User: The target is phosphoglucomutase 2.

Target sequence: MCCTSVLDKDGVSAAAIAGEMVSFLATKNKSLSQKLSAIYEEYGYHISKNSYFICHDQKVIHSLFERLRNFSGKPDSYPTECGRFCISAVRDLTTGYDSNQPDNKAVLPTSRSSQMITFTFSNGCVATMRTSGTEPKIKYYTELCAAPGNSDVTHLKKELDDLVEAIIENFFEPTKNKLQPKPE

Starting minibinder sequence: QFRFFEFLLSDGGDIKFQTRILRNMLKVLEYLPKVLKNPNPSPQDYRRLRDALDDLWDALSRYFRQQQ

The predicted pose of the binder on its target:
Amino acid sequence: MCCTSVLDKDGVSAAAIAGEMVSFLATKNKSLSQKLSAIYEEYGYHISKNSYFICHDQKVIHSLFERLRNFSGKPDSYPTECGRFCISAVRDLTTGYDSNQPDNKAVLPTSRSSQMITFTFSNGCVATMRTSGTEPKIKYYTELCAAPGNSDVTHLKKELDDLVEAIIENFFEPTKNKLQPKPE
Amino acid sequence: QFRFFEFLLSDGGDIKFQTRILRNMLKVLEYLPKVLKNPNPSPQDYRRLRDALDDLWDALSRYFRQQQ
Repeated sequence: MCCTSVLDKDGVSAAAIAGEMVSFLATKNKSLSQKLSAIYEEYGYHISKNSYFICHDQKVIHSLFERLRNFSGKPDSYPTECGRFCISAVRDLTTGYDSNQPDNKAVLPTSRSSQMITFTFSNGCVATMRTSGTEPKIKYYTELCAAPGNSDVTHLKKELDDLVEAIIENFFEPTKNKLQPKPE
Repeated sequence: QFRFFEFLLSDGGDIKFQTRILRNMLKVLEYLPKVLKNPNPSPQDYRRLRDALDDLWDALSRYFRQQQ
């Protein structure tokens, strides 16, 4: 692979594997755009907001996620809301808990050595908080899908932006935990 | 790679996975020229491309690991 001059060192392994994929994708850009548009027409618009905080202190990372597992001082309890947003389901692939399963046991692979909690909100948003395997990052992935025919993207974006701010304030607590924001 | 691209564009696939991967691939294609075709890419241009590639790789890795 010869693309290291294009990417910083944090993305080197992803770039090495994606090099052939990027060449192929360049030939297929129109097909990809057309498929995504077709999905949006049939299944609704899908928006996402992904970012991370930098944290070098593994004890802080551990306590951040343990707080989410014992929320508001209640043992073995996940949050039921985040700001004004109600949580309808929780899947914790670190501990193997899944509120959508009859026995609360996740069917997806779990790992005690990495952090991964997914919250499903009543408004249809899905938010995942996880650790990076090779970097001192606490990542979050959020997404919201509109009902088919709903073209109010501005409202959807505001709803997602508000959810992300609530997650930052209530779950990450970056000032309390001395988390560094993603570089600009 | 050819067979994965066919799965990605298929009508019977996992819509949430297809949407997530398509979105990430299109972000890579949006940011890539800003780095490769620009004689002076900004640090922000590099970070956006790196983050898009990371997000794509993370989504692909999670999906394929979960199929095992």

Expert: All structures and binding changes discussed here are computed predictions, not experimental observations.

User: So if I introduce p.Leu22Tyr, p.Arg47Asn, p.Arg50Glu and p.Arg65Ala into the binder, does binding go down?

Expert: Yes, predicted binding drops, and the starting design remains the current lead. Binder Leu22, in helix 2, rests against target Leu32, Lys35 and Leu36, while binder Arg47, in helix 3, meets target Pro183 and Glu184. The variant cannot be placed reliably. Tyrosine may crowd the leucine's site, but any of the changes could be responsible.

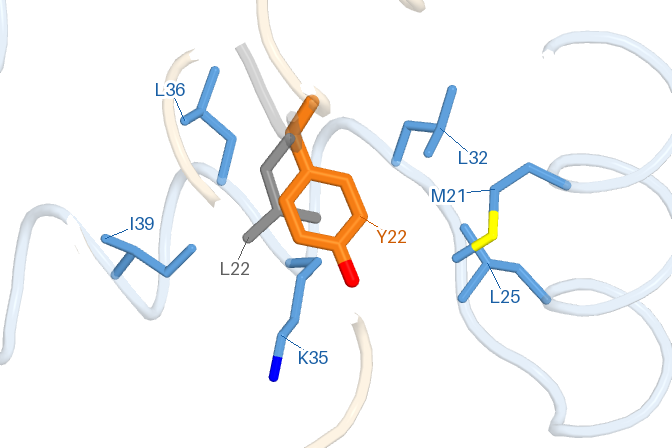
The p.Leu22Tyr site, with the old side chain gray, the new one orange, and target residues including Leu32, Lys35 and Leu36 blue. Here and below, any dashes link polar atoms that lie close in one sampled model; a bond that most other predictions lack is treated as absent in the text.

User: Claim: the variant with p.Ser10Glu, p.Gln18Trp, p.Arg20Gly and p.Leu22Val binds about as well as the current lead. True or false?

Expert: False; it is predicted to bind worse, with no dependable bound structure. Glycine cannot keep binder Arg20's salt bridge to target Glu143 and may loosen helix 2, while valine has less reach than binder Leu22. This step does not separate these possibilities.

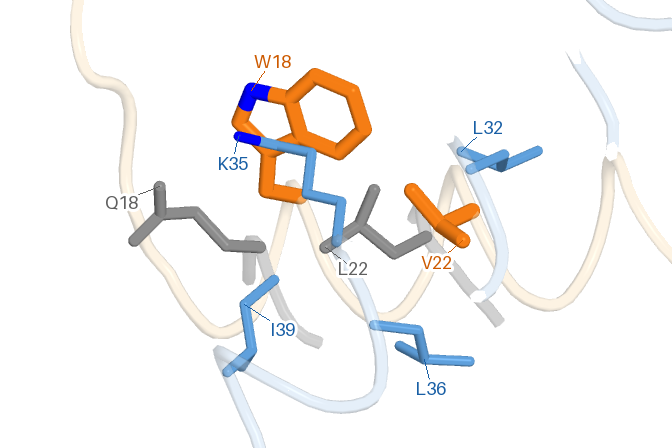
The p.Leu22Val and p.Gln18Trp changes beside target Leu32, Lys35, Leu36 and Ile39.

User: If the binder carried p.Gln1Met, p.Leu26Ile, p.Leu36Ala and p.Leu53Ile, would binding get stronger?

Expert: No, predicted binding stays about the same, so none is kept. Binder Ile26 retains leucine's contacts with target Leu32 and Leu36 but loses Ser33. Binder Met1 gains target Met21, whereas binder Ile53 gives up target Leu7 and only grazes Ala18. Small gains and losses may cancel.

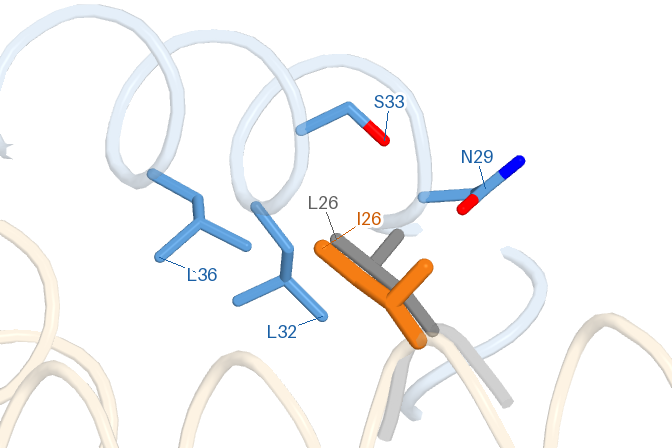
The p.Leu26Ile change near target Leu32, Ser33 and Leu36.

User: Might the p.Leu9Phe variant be expected to bind more poorly?

Expert: No; predicted binding is similar, and binder Leu9 stays. Either side chain reaches from helix 1 to target Ser31, Leu32 and Lys35, so the ring appears to offer nothing beyond leucine's hydrophobic surface.

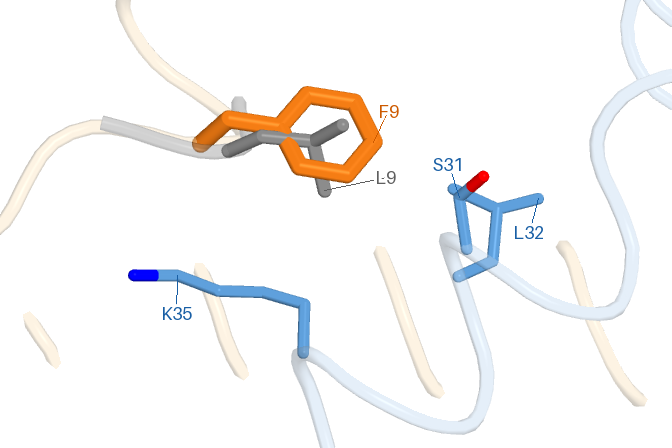
The p.Leu9Phe change with target Ser31, Leu32 and Lys35.

User: If I introduce p.Arg20Lys, p.Leu22Gln, p.Arg50Asn and p.Leu60Ala, does binding go down?

Expert: Yes, computed binding falls, and the variant's position on the target is uncertain. Lysine preserves the binder's charge near target Glu143, but glutamine brings a polar amide to where binder Leu22 meets target leucines. Every step replacing Leu22 has fared worse, which suggests it matters, though it has not been changed alone.

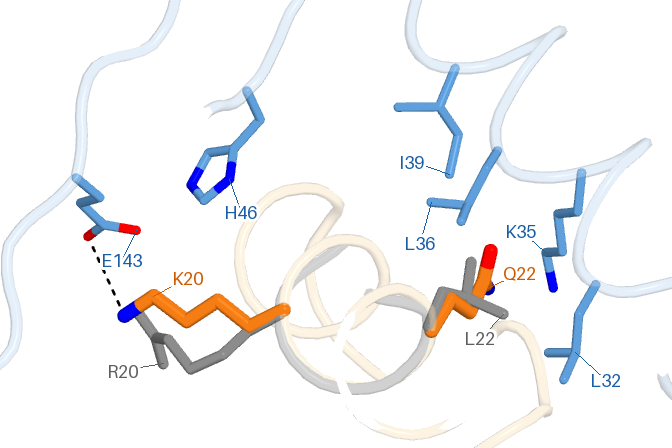
The p.Leu22Gln and p.Arg20Lys changes with target Leu32, Leu36, His46 and Glu143.

User: Claim: p.Ile15Ala, p.Leu26Lys, p.Arg50Met and p.Asp55Asn together leave binding about equal. True or false?

Expert: False; weaker binding is predicted, and no trustworthy complex emerges. In the current lead, binder Ile15 touches target Tyr43, and binder Leu26 lies against target Leu32, Ser33 and Leu36. Trimming the first and putting a charge on the second could both cost hydrophobic packing.

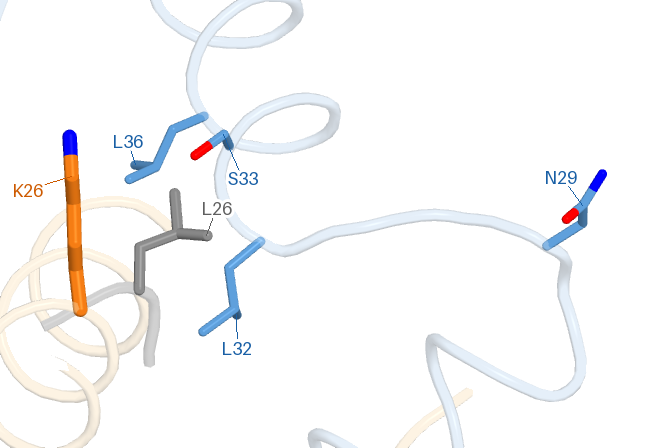
The p.Leu26Lys change beside target Leu32, Ser33 and Leu36.

User: If the binder carried p.Trp57Thr, would binding get stronger?

Expert: No, it is expected to stay about the same, so the current lead stands. Neither residue at this helix 3 position touches the target consistently, which may be why the large ring is dispensable.

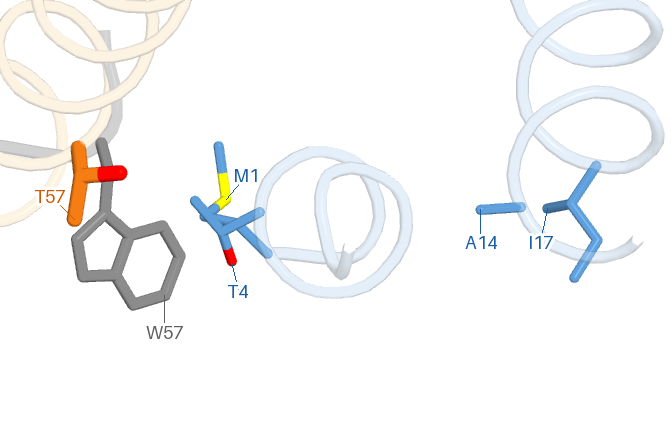
The p.Trp57Thr change with target Met1, Thr4, Ala14 and Ile17.

User: Might a variant with p.Gln1Arg, p.Thr19Val, p.Leu53Met and p.Trp57Thr bind more poorly?

Expert: No; it is predicted to bind better and becomes the current lead. Binder Thr19 touches only target His46, whereas Val19 also reaches target Leu36 and Ile39; swapping a hydroxyl for a methyl plausibly suits these nonpolar neighbors. Binder Met53 trades target Leu7 for Ala18 and Val22, binder Thr57 meets target Ala14, and binder Arg1 makes no lasting contact. Since p.Trp57Thr alone is neutral, the gain probably involves the other changes, but none can be singled out.

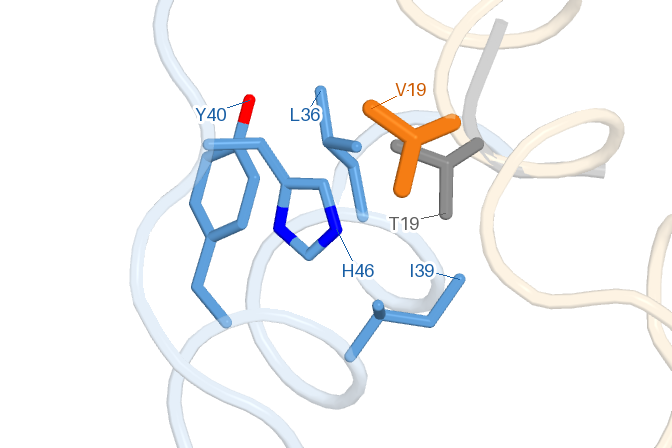
The p.Thr19Val change among target Leu36, Ile39, Tyr40 and His46.

User: So if I add p.Ile15Pro to that design, does binding go down?

Expert: No, predicted binding goes up, making this the current lead. Proline keeps isoleucine's contact with target Tyr43, but the binder settles differently. Its Phe2 gains target Ser23, and its Phe5 exchanges target Lys28 for Ile17 and Glu20. Binder Ser10 and Asp11 lose their polar links to target Lys35. Proline is often tolerated near the start of a helix, and its rigidity may favor this arrangement.

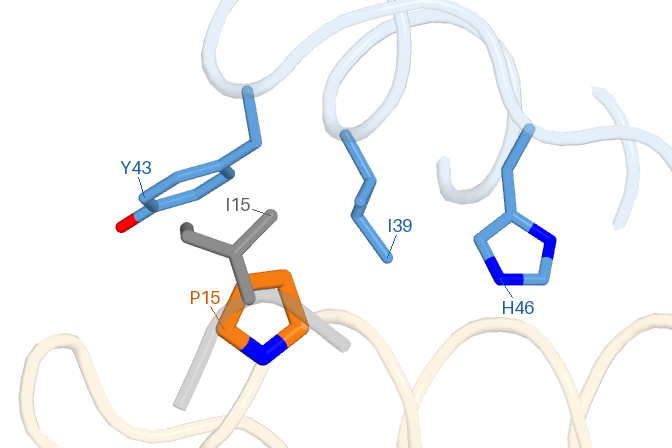
The p.Ile15Pro change near target Ile39, Tyr43 and His46.

User: Claim: a variant with p.Phe5Tyr, p.Leu9Lys, p.Pro15Lys and p.Met25Tyr matches the current lead in binding. True or false?

Expert: False; modelled binding is worse. Binder Phe5 and Leu9 both lie against target Met21 and Phe24, but their more polar replacements make no stable contact, and the binder shifts. Binder Lys15 still touches target Tyr43 but sits near target Lys35, a like charge. Binder Tyr25 keeps most of methionine's partners, exchanging target Ile17 for Val22. Lost helix 1 packing is a plausible cause.

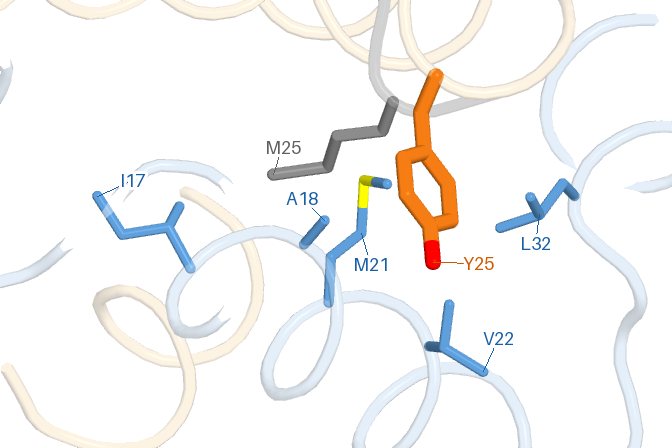
The p.Met25Tyr change among target Ile17, Ala18, Met21, Val22 and Leu32.

User: If the binder carried p.Leu56Met, would binding get stronger?

Expert: No, it is predicted to weaken greatly. Binder Leu56, in helix 3, sits on target Ala14, while methionine contacts target Met21 instead. The binder moves, recovering its loop's links to target Lys35 but losing the helix 1 contacts that arrived with p.Ile15Pro. Leucine's branched shape may hold that placement better than a flexible methionine can.

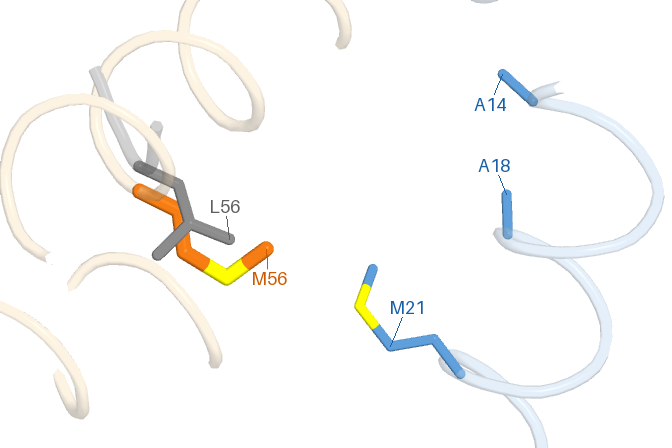
The p.Leu56Met change with target Ala14, Ala18 and Met21.

User: Might the p.Asp54Ser variant be expected to bind more poorly?

Expert: Yes, poorer binding is expected. Binder Asp54, in helix 3, lies near the likewise negative target Glu135. Serine removes that pairing and hydrogen bonds to target Lys139, which looks favorable. Binder Arg65 does lose target Leu93, but the contacts do not clearly explain the result.

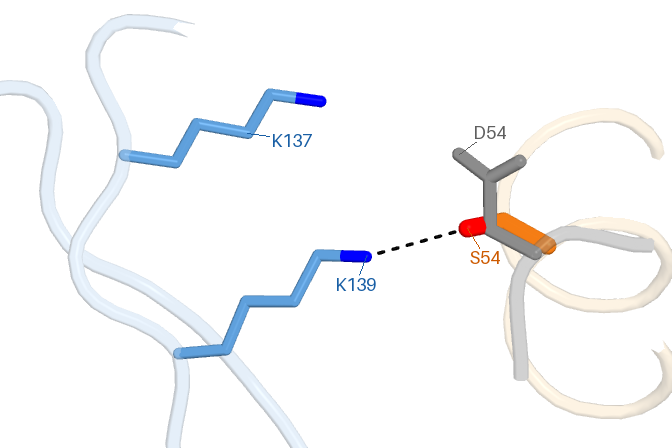
The p.Asp54Ser change beside target Lys137 and Lys139.

User: If I introduce p.Phe2Trp, p.Gln44Lys, p.Arg50Met and p.Asp51Tyr, does binding go down?

Expert: Yes, it drops in the prediction. Binder Trp2 adds target Thr27, but helix 3 gives up polar pairings: binder Gln44's hydrogen bond to the backbone of target Glu184, binder Arg50's salt bridge to target Asp8, and binder Asp51's bridges to target Lys137 and Lys182 and hydrogen bond to Tyr52. Binder Tyr51 lies against target Lys182 and Pro183, apparently too little to compensate.

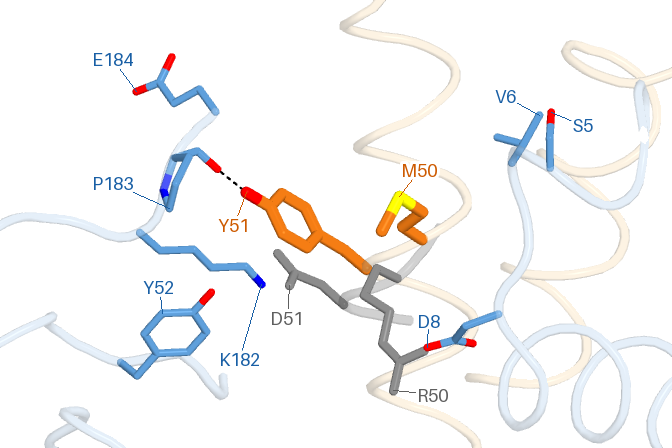
The p.Asp51Tyr and p.Arg50Met changes with target Asp8, Tyr52, Lys182 and Pro183.

User: Claim: the p.Met25Ala variant and the current lead bind about equally. True or false?

Expert: False; the variant is predicted to bind far better and becomes the current lead. Binder Met25, in helix 2, touches target Ile17, Ala18, Met21 and Leu32, while alanine touches only Ala18. Binder Phe2 gains target Thr27, and binder Leu9 trades packing against target Met21 and Lys35 for Leu25 and a backbone hydrogen bond to Lys35. Methionine may overfill the space between the helices, so a smaller residue could let them fit better.

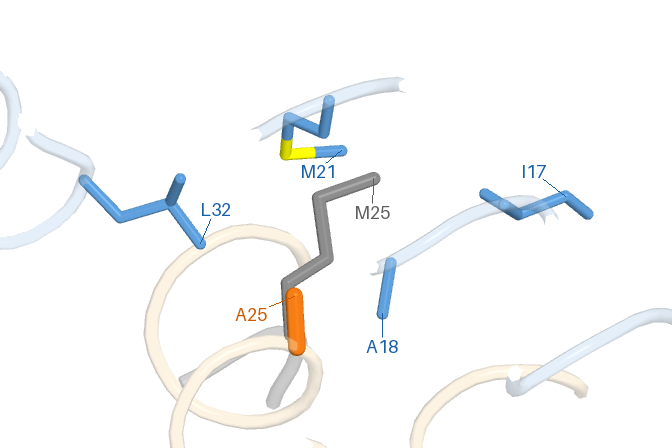
The p.Met25Ala change facing target Ile17, Ala18, Met21 and Leu32.

User: If the binder also carried p.Gln18Asn, would binding get stronger?

Expert: No, computed binding weakens sharply. Binder Gln18, in helix 2, lies against target Ile39, which asparagine, a methylene shorter, scarcely reaches. Helix 1 also loses the contacts just gained, with binder Leu8 now engaging target Met21, Phe24 and Lys35. Both residues carry an amide, so length or asparagine's poorer fit in helices may explain the loss.

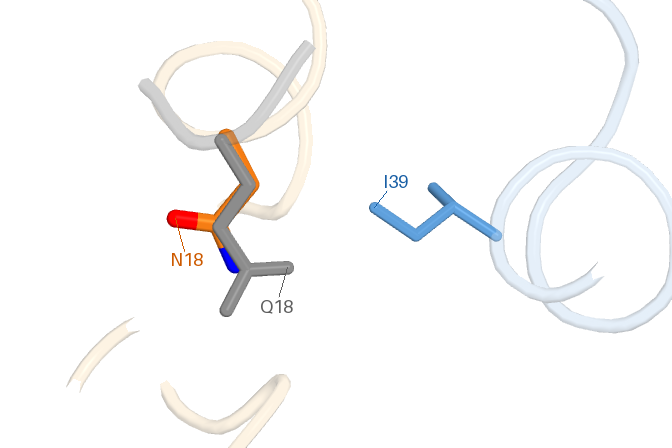
The p.Gln18Asn change next to target Ile39.

User: Might a variant with p.Gly13Ile, p.Val19Trp, p.Asp54Lys and p.Leu60Tyr bind more poorly?

Expert: Yes, much poorer binding is expected, with no reliable bound arrangement. Binder Val19 nestles among target Leu36, Tyr40 and His46, where tryptophan may not fit. The step also reverses binder Asp54's charge, replaces a flexible loop glycine and enlarges binder Leu60 beside target Ile17, so the cause is unresolved.

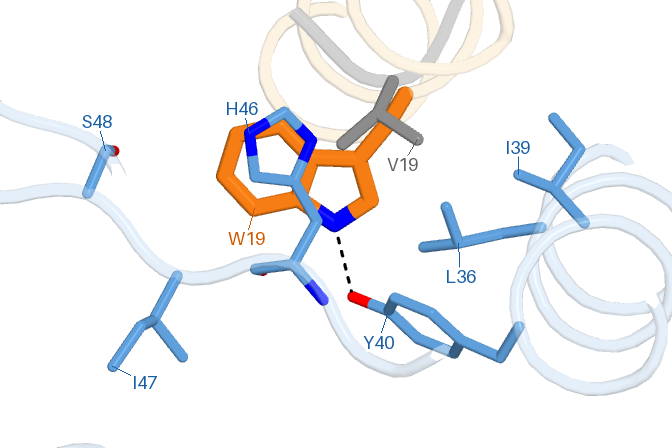
The p.Val19Trp change among target Leu36, Ile39, Tyr40 and His46.

User: Which design comes out best overall?

Expert: The one carrying p.Gln1Arg, p.Ile15Pro, p.Thr19Val, p.Met25Ala, p.Leu53Met and p.Trp57Thr. It is predicted to bind far better than the start, with a confidently modelled interface.

Final sequence: RFRFFEFLLSDGGDPKFQVRILRNALKVLEYLPKVLKNPNPSPQDYRRLRDAMDDLTDALSRYFRQQQ

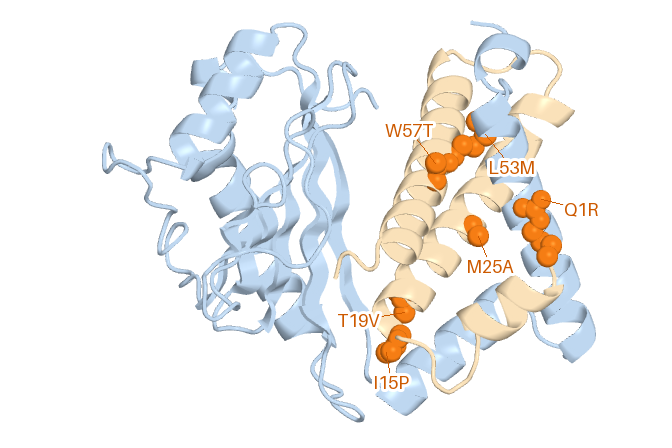
The whole final complex, with the target pale blue, the binder pale orange, and side chains that differ from the start as orange spheres.

User: What does this target want from a binder?

Expert: The predictions favor a closely fitted, largely nonpolar face. On binder helix 2, that means proline at 15 against target Tyr43, glutamine's reach at 18 toward target Ile39, and a small alanine at 25 opposite target Ala18. Combined steps suggest, less firmly, a compact valine at 19 and aliphatic residues at 22 and 26 against target Leu32. Binder Phe2, Phe5 and Leu9 supply hydrophobic cover for target Phe24, and binder Leu56 suits target Ala14.

Around that face, they favor keeping complementary charges: binder Arg20 with target Glu143, binder Arg50 with target Asp8, and binder Asp51 with target Lys137. Binder Asp58 also pairs with target Arg130 and Lys139, though no step tests it.

They disfavor asparagine at binder position 18, methionine at 25 or 56, and serine at 54, despite the apparent repulsion it relieves. On weaker evidence from grouped changes, they also argue against bulk at 19, replacing Leu22, and lysines on the nonpolar face.